The starting design was a 65-residue helical minibinder set against a response regulator aspartate phosphatase from the Bacillus cereus group.

Target sequence: MSEFLSEKHQKVYALRNMIEVYIELKDWKNVNKVMNEAFHFLSIYDVPIAHVQLYGLKAKIFNIRGDYYEYEKNMQKAIEVGVEKKQHRLVAELSYELGNFYNENRSYKLSAKYFKISAENKMD

Starting binder: MKKKTPKEFGDILKNEIKKSKNPEDFLALMLRFFVEFGGASDSDQREFIRVFARALREFEKKEEQ

Structures and outcomes alike came from computer prediction, and nothing was measured in an assay.

The binder rested on its second and third helices. From the second, Leu27, Met30, Leu31, Phe34 and Val35 covered a helical target surface running from Gln10 to Tyr22. From the third, Ile49, Phe52, Ala53, Leu56 and Arg57 lay over target Glu20, Val21, Glu24 and Leu25. Every swap below was in the binder.

## Candidate 1: positions 45 and 60

The swaps were Gln45 to Arg and Glu60 to Arg. Gln45 had grazed target Arg16 and Asn17, while Glu60 sat near the like-charged target Asp27. The predicted effect on binding was a probable improvement, and this became the running best.

Arg45 formed a salt bridge with target Glu20 and a hydrogen bond with Asn17, despite lying against the positive Arg16. Arg60 turned repulsion from target Asp27 into a salt bridge. Either charge pair, or both, could explain the gain.

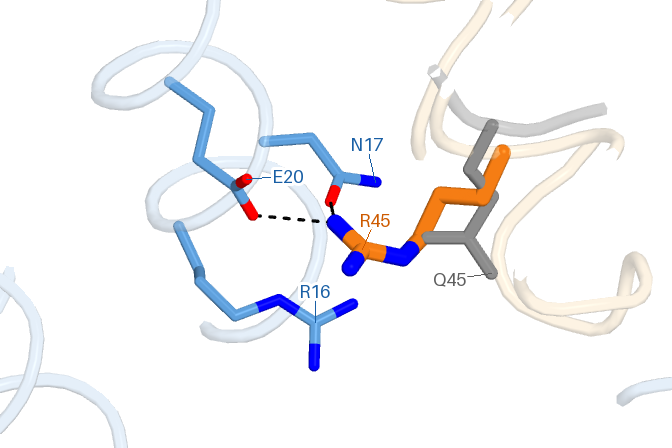
Gln45 to Arg beside target Arg16, Asn17 and Glu20, with the old side chain gray, the new one orange and target residues blue. Here and below, any dashes link polar atoms that lie close in one sampled model; the text goes by what most predictions agree on, which may be fewer bonds.

## Candidate 2: positions 30 and 53

Met30 to Ile came with Ala53 to Tyr. Met30 had rested on target Met18, Val21 and Tyr22, and Ala53 on Glu24 and Leu25. Introduced into the running best, the pair was a large predicted setback and was dropped.

No reliable binding position emerged. Branched isoleucine may have fitted poorly, or tyrosine may have crowded a spot sized for alanine.

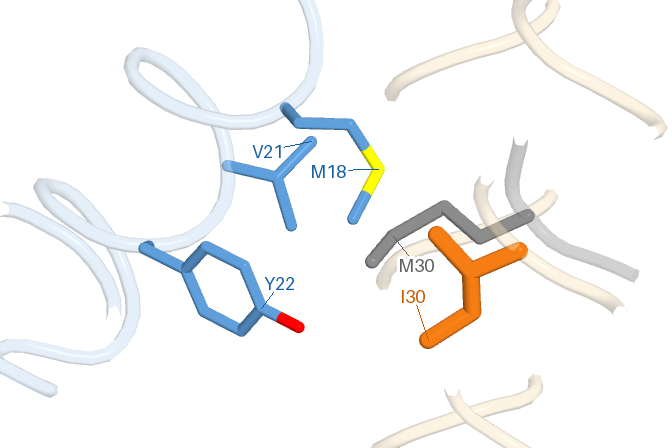
Met30 to Ile, with target Met18, Val21 and Tyr22.

## Candidate 3: positions 27, 34, 52 and 60

This combined Leu27 to Phe, Phe34 to Tyr, Phe52 to Leu and Arg60 to Met. Leu27 had brushed target Met18 and Tyr22, Phe34 covered Ala14, Asn17 and Val21, Phe52 met Val21, and Arg60 paired with Asp27. The swaps severely compromised predicted affinity and were discarded.

The model could not place the binder with confidence. Methionine cannot form a salt bridge, but the altered packing could equally have been responsible.

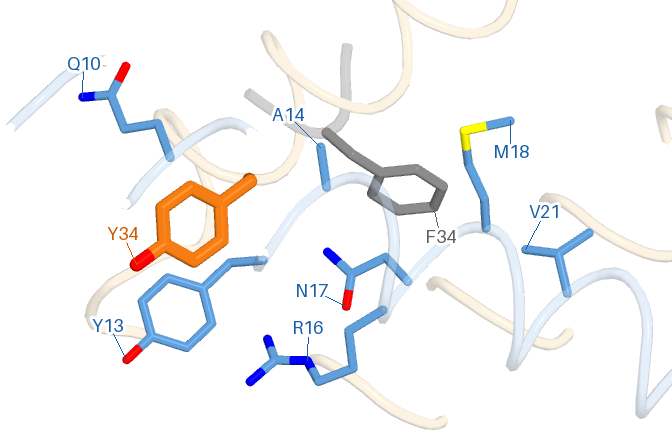
Phe34 to Tyr, with target residues including Ala14, Asn17, Met18 and Val21.

## Candidate 4: positions 34, 35, 36 and 52

Here were Phe34 to Leu, Val35 to Ile, Glu36 to Gln and Phe52 to Met. Phe34 had covered target Ala14, Asn17 and Val21, which Phe52 also met. Val35 skimmed target Gln10, Lys11 and Ala14, and Glu36 made no lasting contact. This variant was expected to bind about the same, so the running best stood.

Leu34 settled on target Asn17 and Met18, Ile35 took up Ala14, Met52 only grazed Val21, and Gln36 stayed clear. Hydrophobic replacements apparently shared out the same surface differently.

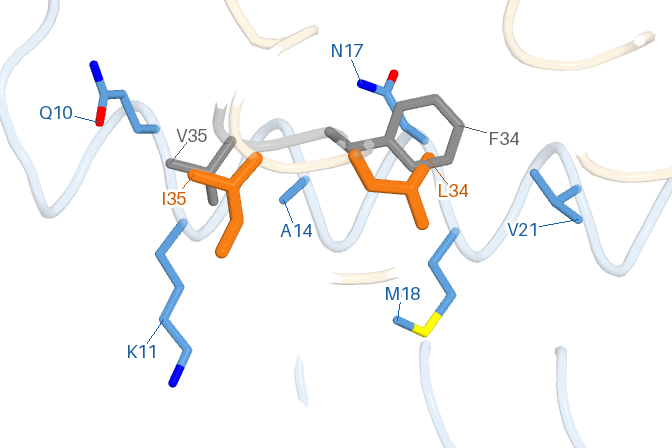
Phe34 to Leu and Val35 to Ile, with target Ala14, Asn17, Met18 and neighbors.

## Candidate 5: positions 27, 37 and 46

The swaps were Leu27 to Val, Phe37 to Tyr and Arg46 to Lys. Only Leu27 had reached the target, lightly, at Met18 and Tyr22. The computed verdict was a probable improvement, and all three were kept.

Val27 made the same light contacts and the others still made no steady ones, so the contacts did not explain the gain.

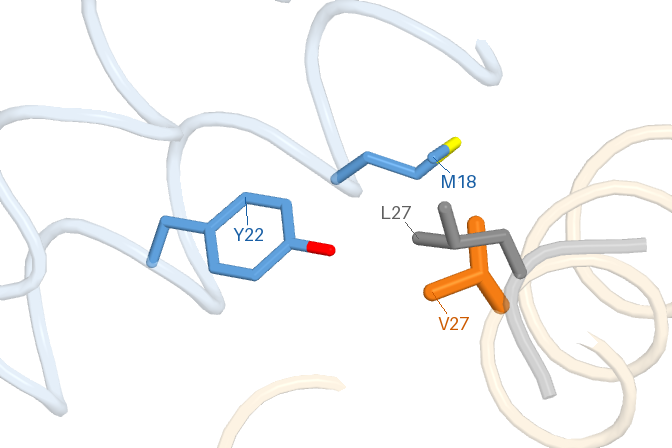
Leu27 to Val, with target Met18 and Tyr22.

## Candidate 6: positions 31, 45, 49 and 60

This tried Leu31 to Ile, Arg45 to Lys, Ile49 to Phe and Arg60 to Val. Leu31 had lain on target Met18 and Ile49 on Asn17, Glu20 and Val21, while the arginines bridged to Glu20 and Asp27. Together they were a major setback for predicted binding, and none was kept.

No trustworthy pose remained. Valine removed a charge and phenylalanine added central bulk, so lysine could not be judged separately.

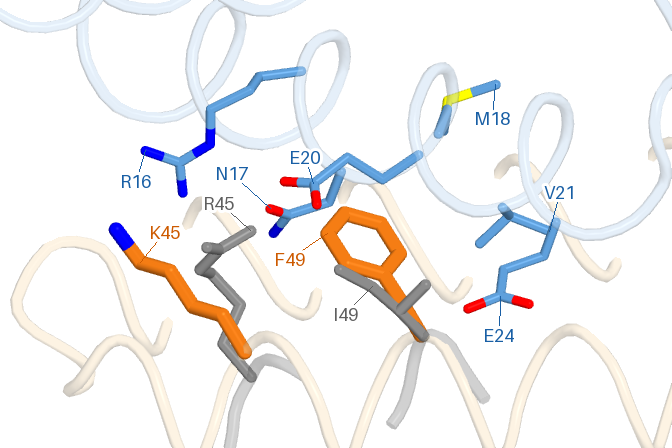
Ile49 to Phe and Arg45 to Lys, laid onto the earlier pose, with target Arg16, Asn17, Glu20 and Val21.

## Candidate 7: positions 35 and 39

Val35 to Leu accompanied Gly39 to Phe. Val35 had skimmed target Gln10, Lys11 and Ala14, and Gly39, in a loop, had no steady partner. The pair boosted predicted affinity and entered the running best.

Leu35 packed against target Lys11 and Ala14, Phe39 brushed Asn17, and the binder's Phe34 gained Met18. Leucine's longer reach plausibly filled a gap, though Phe39 may have contributed.

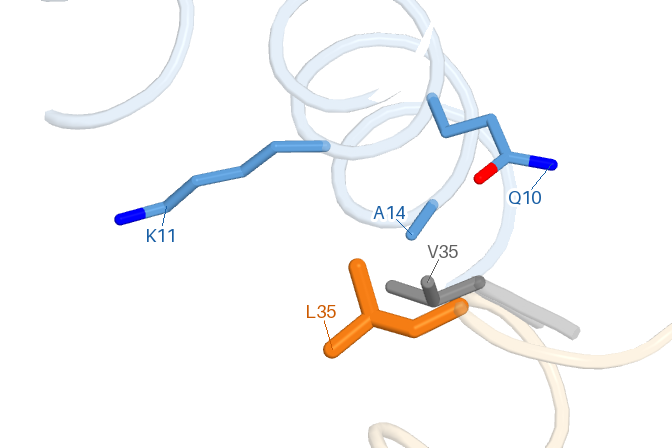
Val35 to Leu, with target Gln10, Lys11 and Ala14.

## Candidate 8: positions 49 and 52

The swaps were Ile49 to Leu and Phe52 to Asn. Ile49 had pressed on target Glu20 and Val21, and Phe52 just reached Val21. This variant was predicted to bind far worse and was set aside.

Its placement was uncertain. Polar asparagine may have disturbed the hydrophobic packing around target Val21, or position 49 may have needed isoleucine's shape.

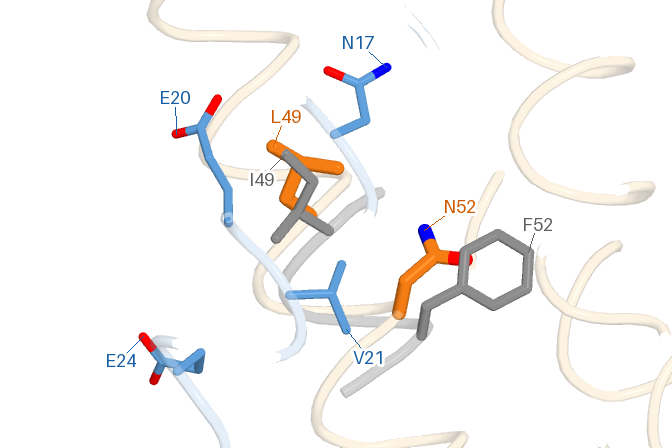
Ile49 to Leu and Phe52 to Asn, with target Asn17, Glu20, Val21 and Glu24.

## Candidate 9: positions 39 and 45

Phe39 to Leu came with Arg45 to Tyr. Phe39 had brushed target Asn17, while Arg45 engaged Arg16, Asn17 and Glu20. The prediction was a probable, and large, impairment, so both were dropped.

Tyr45 hydrogen-bonded to target Asn17 and Glu20, Leu39 grazed Arg16 and Asn17, and the binder's Leu35 gained Gln10. The salt bridge was gone, suggesting that neutral hydrogen bonds were a poor substitute.

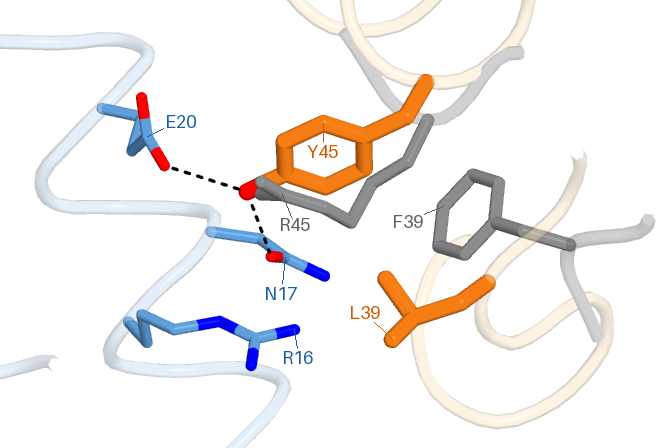
Arg45 to Tyr and Phe39 to Leu, with target Arg16, Asn17 and Glu20.

## Candidate 10: positions 10 and 42

Gly10 to Ser and Asp42 to Glu changed residues without steady target contacts. In this binder they were a neutral change for predicted binding and were not retained.

Neither replacement engaged the target, which probably explained the indifference.

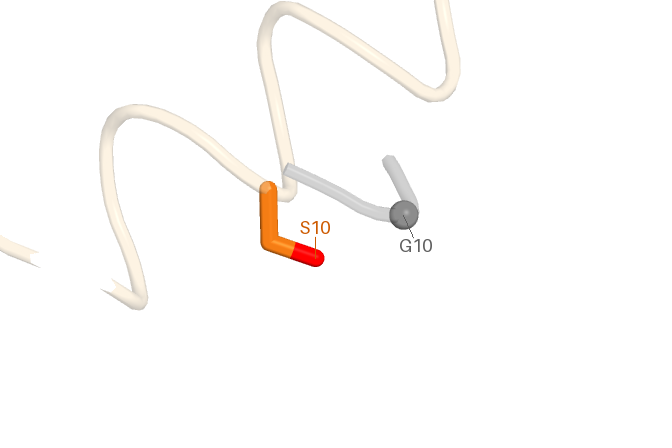
Gly10 to Ser, with the old binder laid onto the new pose and no target residue near enough to draw.

## Candidate 11: positions 27, 30, 34 and 45

This joined Val27 to Ile, Met30 to Tyr, Phe34 to Ile and Arg45 to Ala. Val27 had grazed target Met18 and Tyr22, Met30 and Phe34 shared Met18 and Val21, and Arg45 held Asn17 and Glu20. The set sharply lowered computed affinity and was rejected.

The binder shifted. Ile27 met target Leu15 and Met18, Tyr30 hydrogen-bonded to Asn17, Ile34 moved to Gln10, and Ala45 lost contact. These new contacts apparently could not replace the original fit.

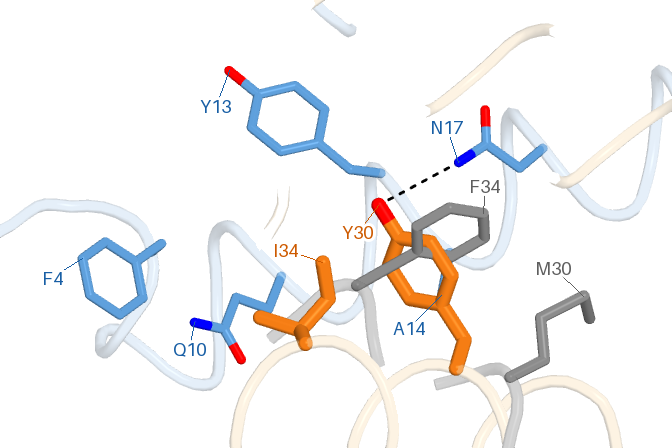
Met30 to Tyr and Phe34 to Ile, the old binder laid onto the new pose, with target Gln10, Tyr13, Ala14 and Asn17.

## Candidate 12: positions 35 and 45

The swaps were Leu35 to Ile and Arg45 to Gln. Leu35 had rested on target Lys11 and Ala14, and Arg45 bonded to Asn17 and Glu20. The variant was expected to bind worse and went no further.

Ile35 only skimmed the surface, and Gln45 hydrogen-bonded to target Arg16 instead. Looser packing and the missing salt bridge were both plausible costs.

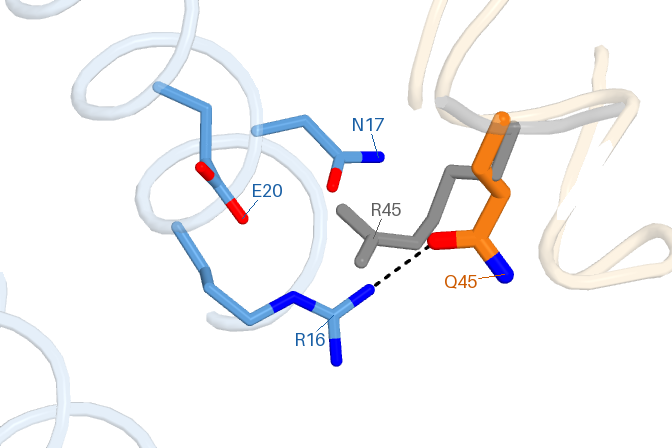
Arg45 to Gln, with target Arg16, Asn17 and Glu20.

## Candidate 13: positions 29, 47, 50 and 57

This made Leu29 to Arg, Glu47 to Lys, Arg50 to Lys and Arg57 to Lys. The first two had lacked steady contacts, Arg50 brushed target Glu24, and Arg57 lay on Leu25. The modelled result was a probable improvement, and all four joined the running best.

Lys50 packed more closely on target Glu24, Lys57 kept Leu25, and the others stayed clear. Added positive charge may have suited the target's acidic residues, though no new salt bridge appeared.

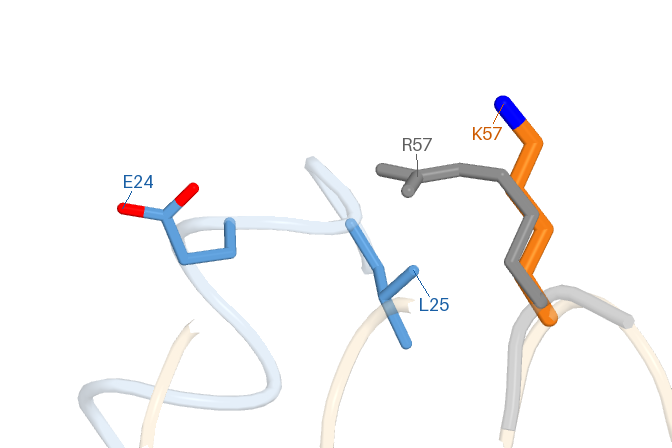
Arg57 to Lys, with target Glu24 and Leu25.

## Candidate 14: positions 31 and 34

Leu31 to Asn came with Phe34 to Asp. Both had touched target Met18, and Phe34 also covered Ala14, Asn17 and Val21. The pair was a predicted setback and was left behind.

Asn31 stayed on target Met18, and Asp34 touched Ala14 and hydrogen-bonded to Asn17. The binder's Lys46 gained a salt bridge to target Glu20, but its Met30 lost Met18 and Val21. Polar gains seemingly failed to repay the lost hydrophobic cover.

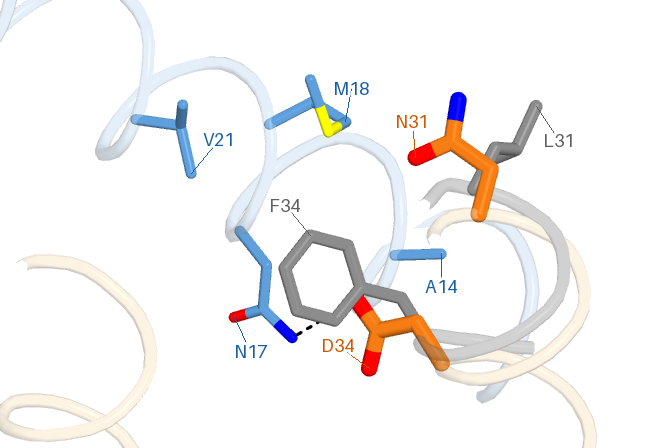
Phe34 to Asp and Leu31 to Asn, with target Ala14, Asn17, Met18 and Val21.

## Candidate 15: positions 45, 53 and 57

The swaps were Arg45 to Ala, Ala53 to Lys and Lys57 to Glu. Arg45 had bridged to target Glu20, Ala53 lay on Glu24 and Leu25, and Lys57 on Leu25. They greatly weakened predicted affinity and were abandoned.

The binder found no dependable position. The lost bridge, crowding at 53 and a negative charge near an acidic patch were all possible causes.

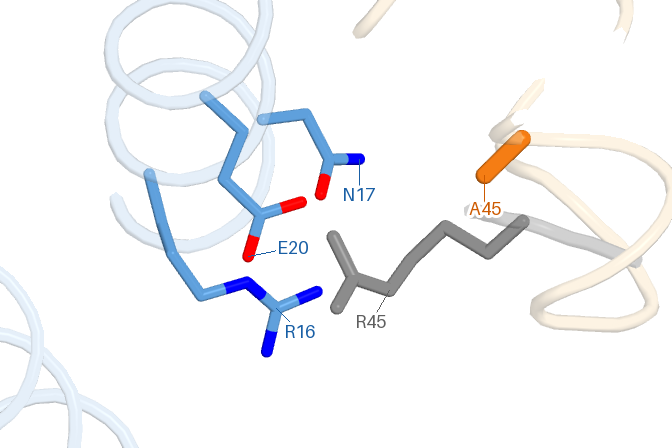
Arg45 to Ala, with target Arg16, Asn17 and Glu20.

## Candidate 16: positions 1, 30, 34 and 39

This combined Met1 to Arg, Met30 to Lys, Phe34 to Trp and Phe39 to Tyr. Met1 had touched target Gln10, Met30 and Phe34 shared Met18 and Val21, and Phe39 brushed Asn17. The variant was computed to bind far worse, leaving the running best unchanged.

The pose moved, and none of the replacements held a steady contact. Charge at 30 or bulk at 34 may have dislodged the helix.

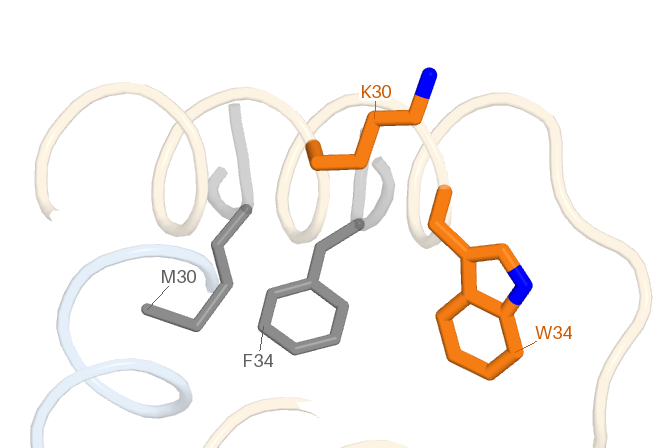
Phe34 to Trp and Met30 to Lys, the old binder laid onto the new pose, with no target residue near enough to draw.

## The overall best

Candidate 13, which also carried the swaps from candidates 1, 5 and 7, was the best design. It was predicted to bind far better than the start, with a confidently modelled interface.

Final binder: MKKKTPKEFGDILKNEIKKSKNPEDFVARMLRFFLEYGFASDSDRKKFIKVFARALKEFRKKEEQ

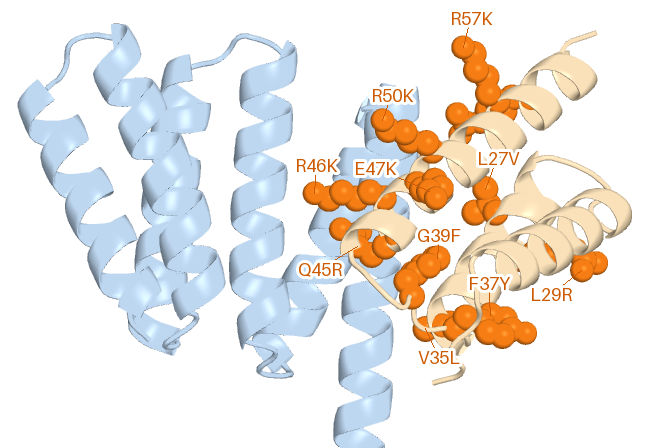
The final complex, with the target pale blue, the binder pale orange and side chains differing from the start as orange spheres.

Because swaps always came in groups, the lessons for single positions were inferences. The predictions favored hydrophobic binder residues over target Lys11, Ala14, Met18 and Val21: Met30, Leu31, Phe34, Leu35 and Ile49, with leucine at 34 tolerated in one combination. Around target Glu24 and Leu25, they favored a small Ala53 alongside Leu56, Lys50 and Lys57. They also favored arginine at 45 for target Asn17 and Glu20, and at 60 for Asp27.

The changes to avoid, on these predictions, were polar or charged residues in the hydrophobic center, bulkier rings at 30, 34 or 49, large side chains at 53, and the loss of either arginine's salt bridge.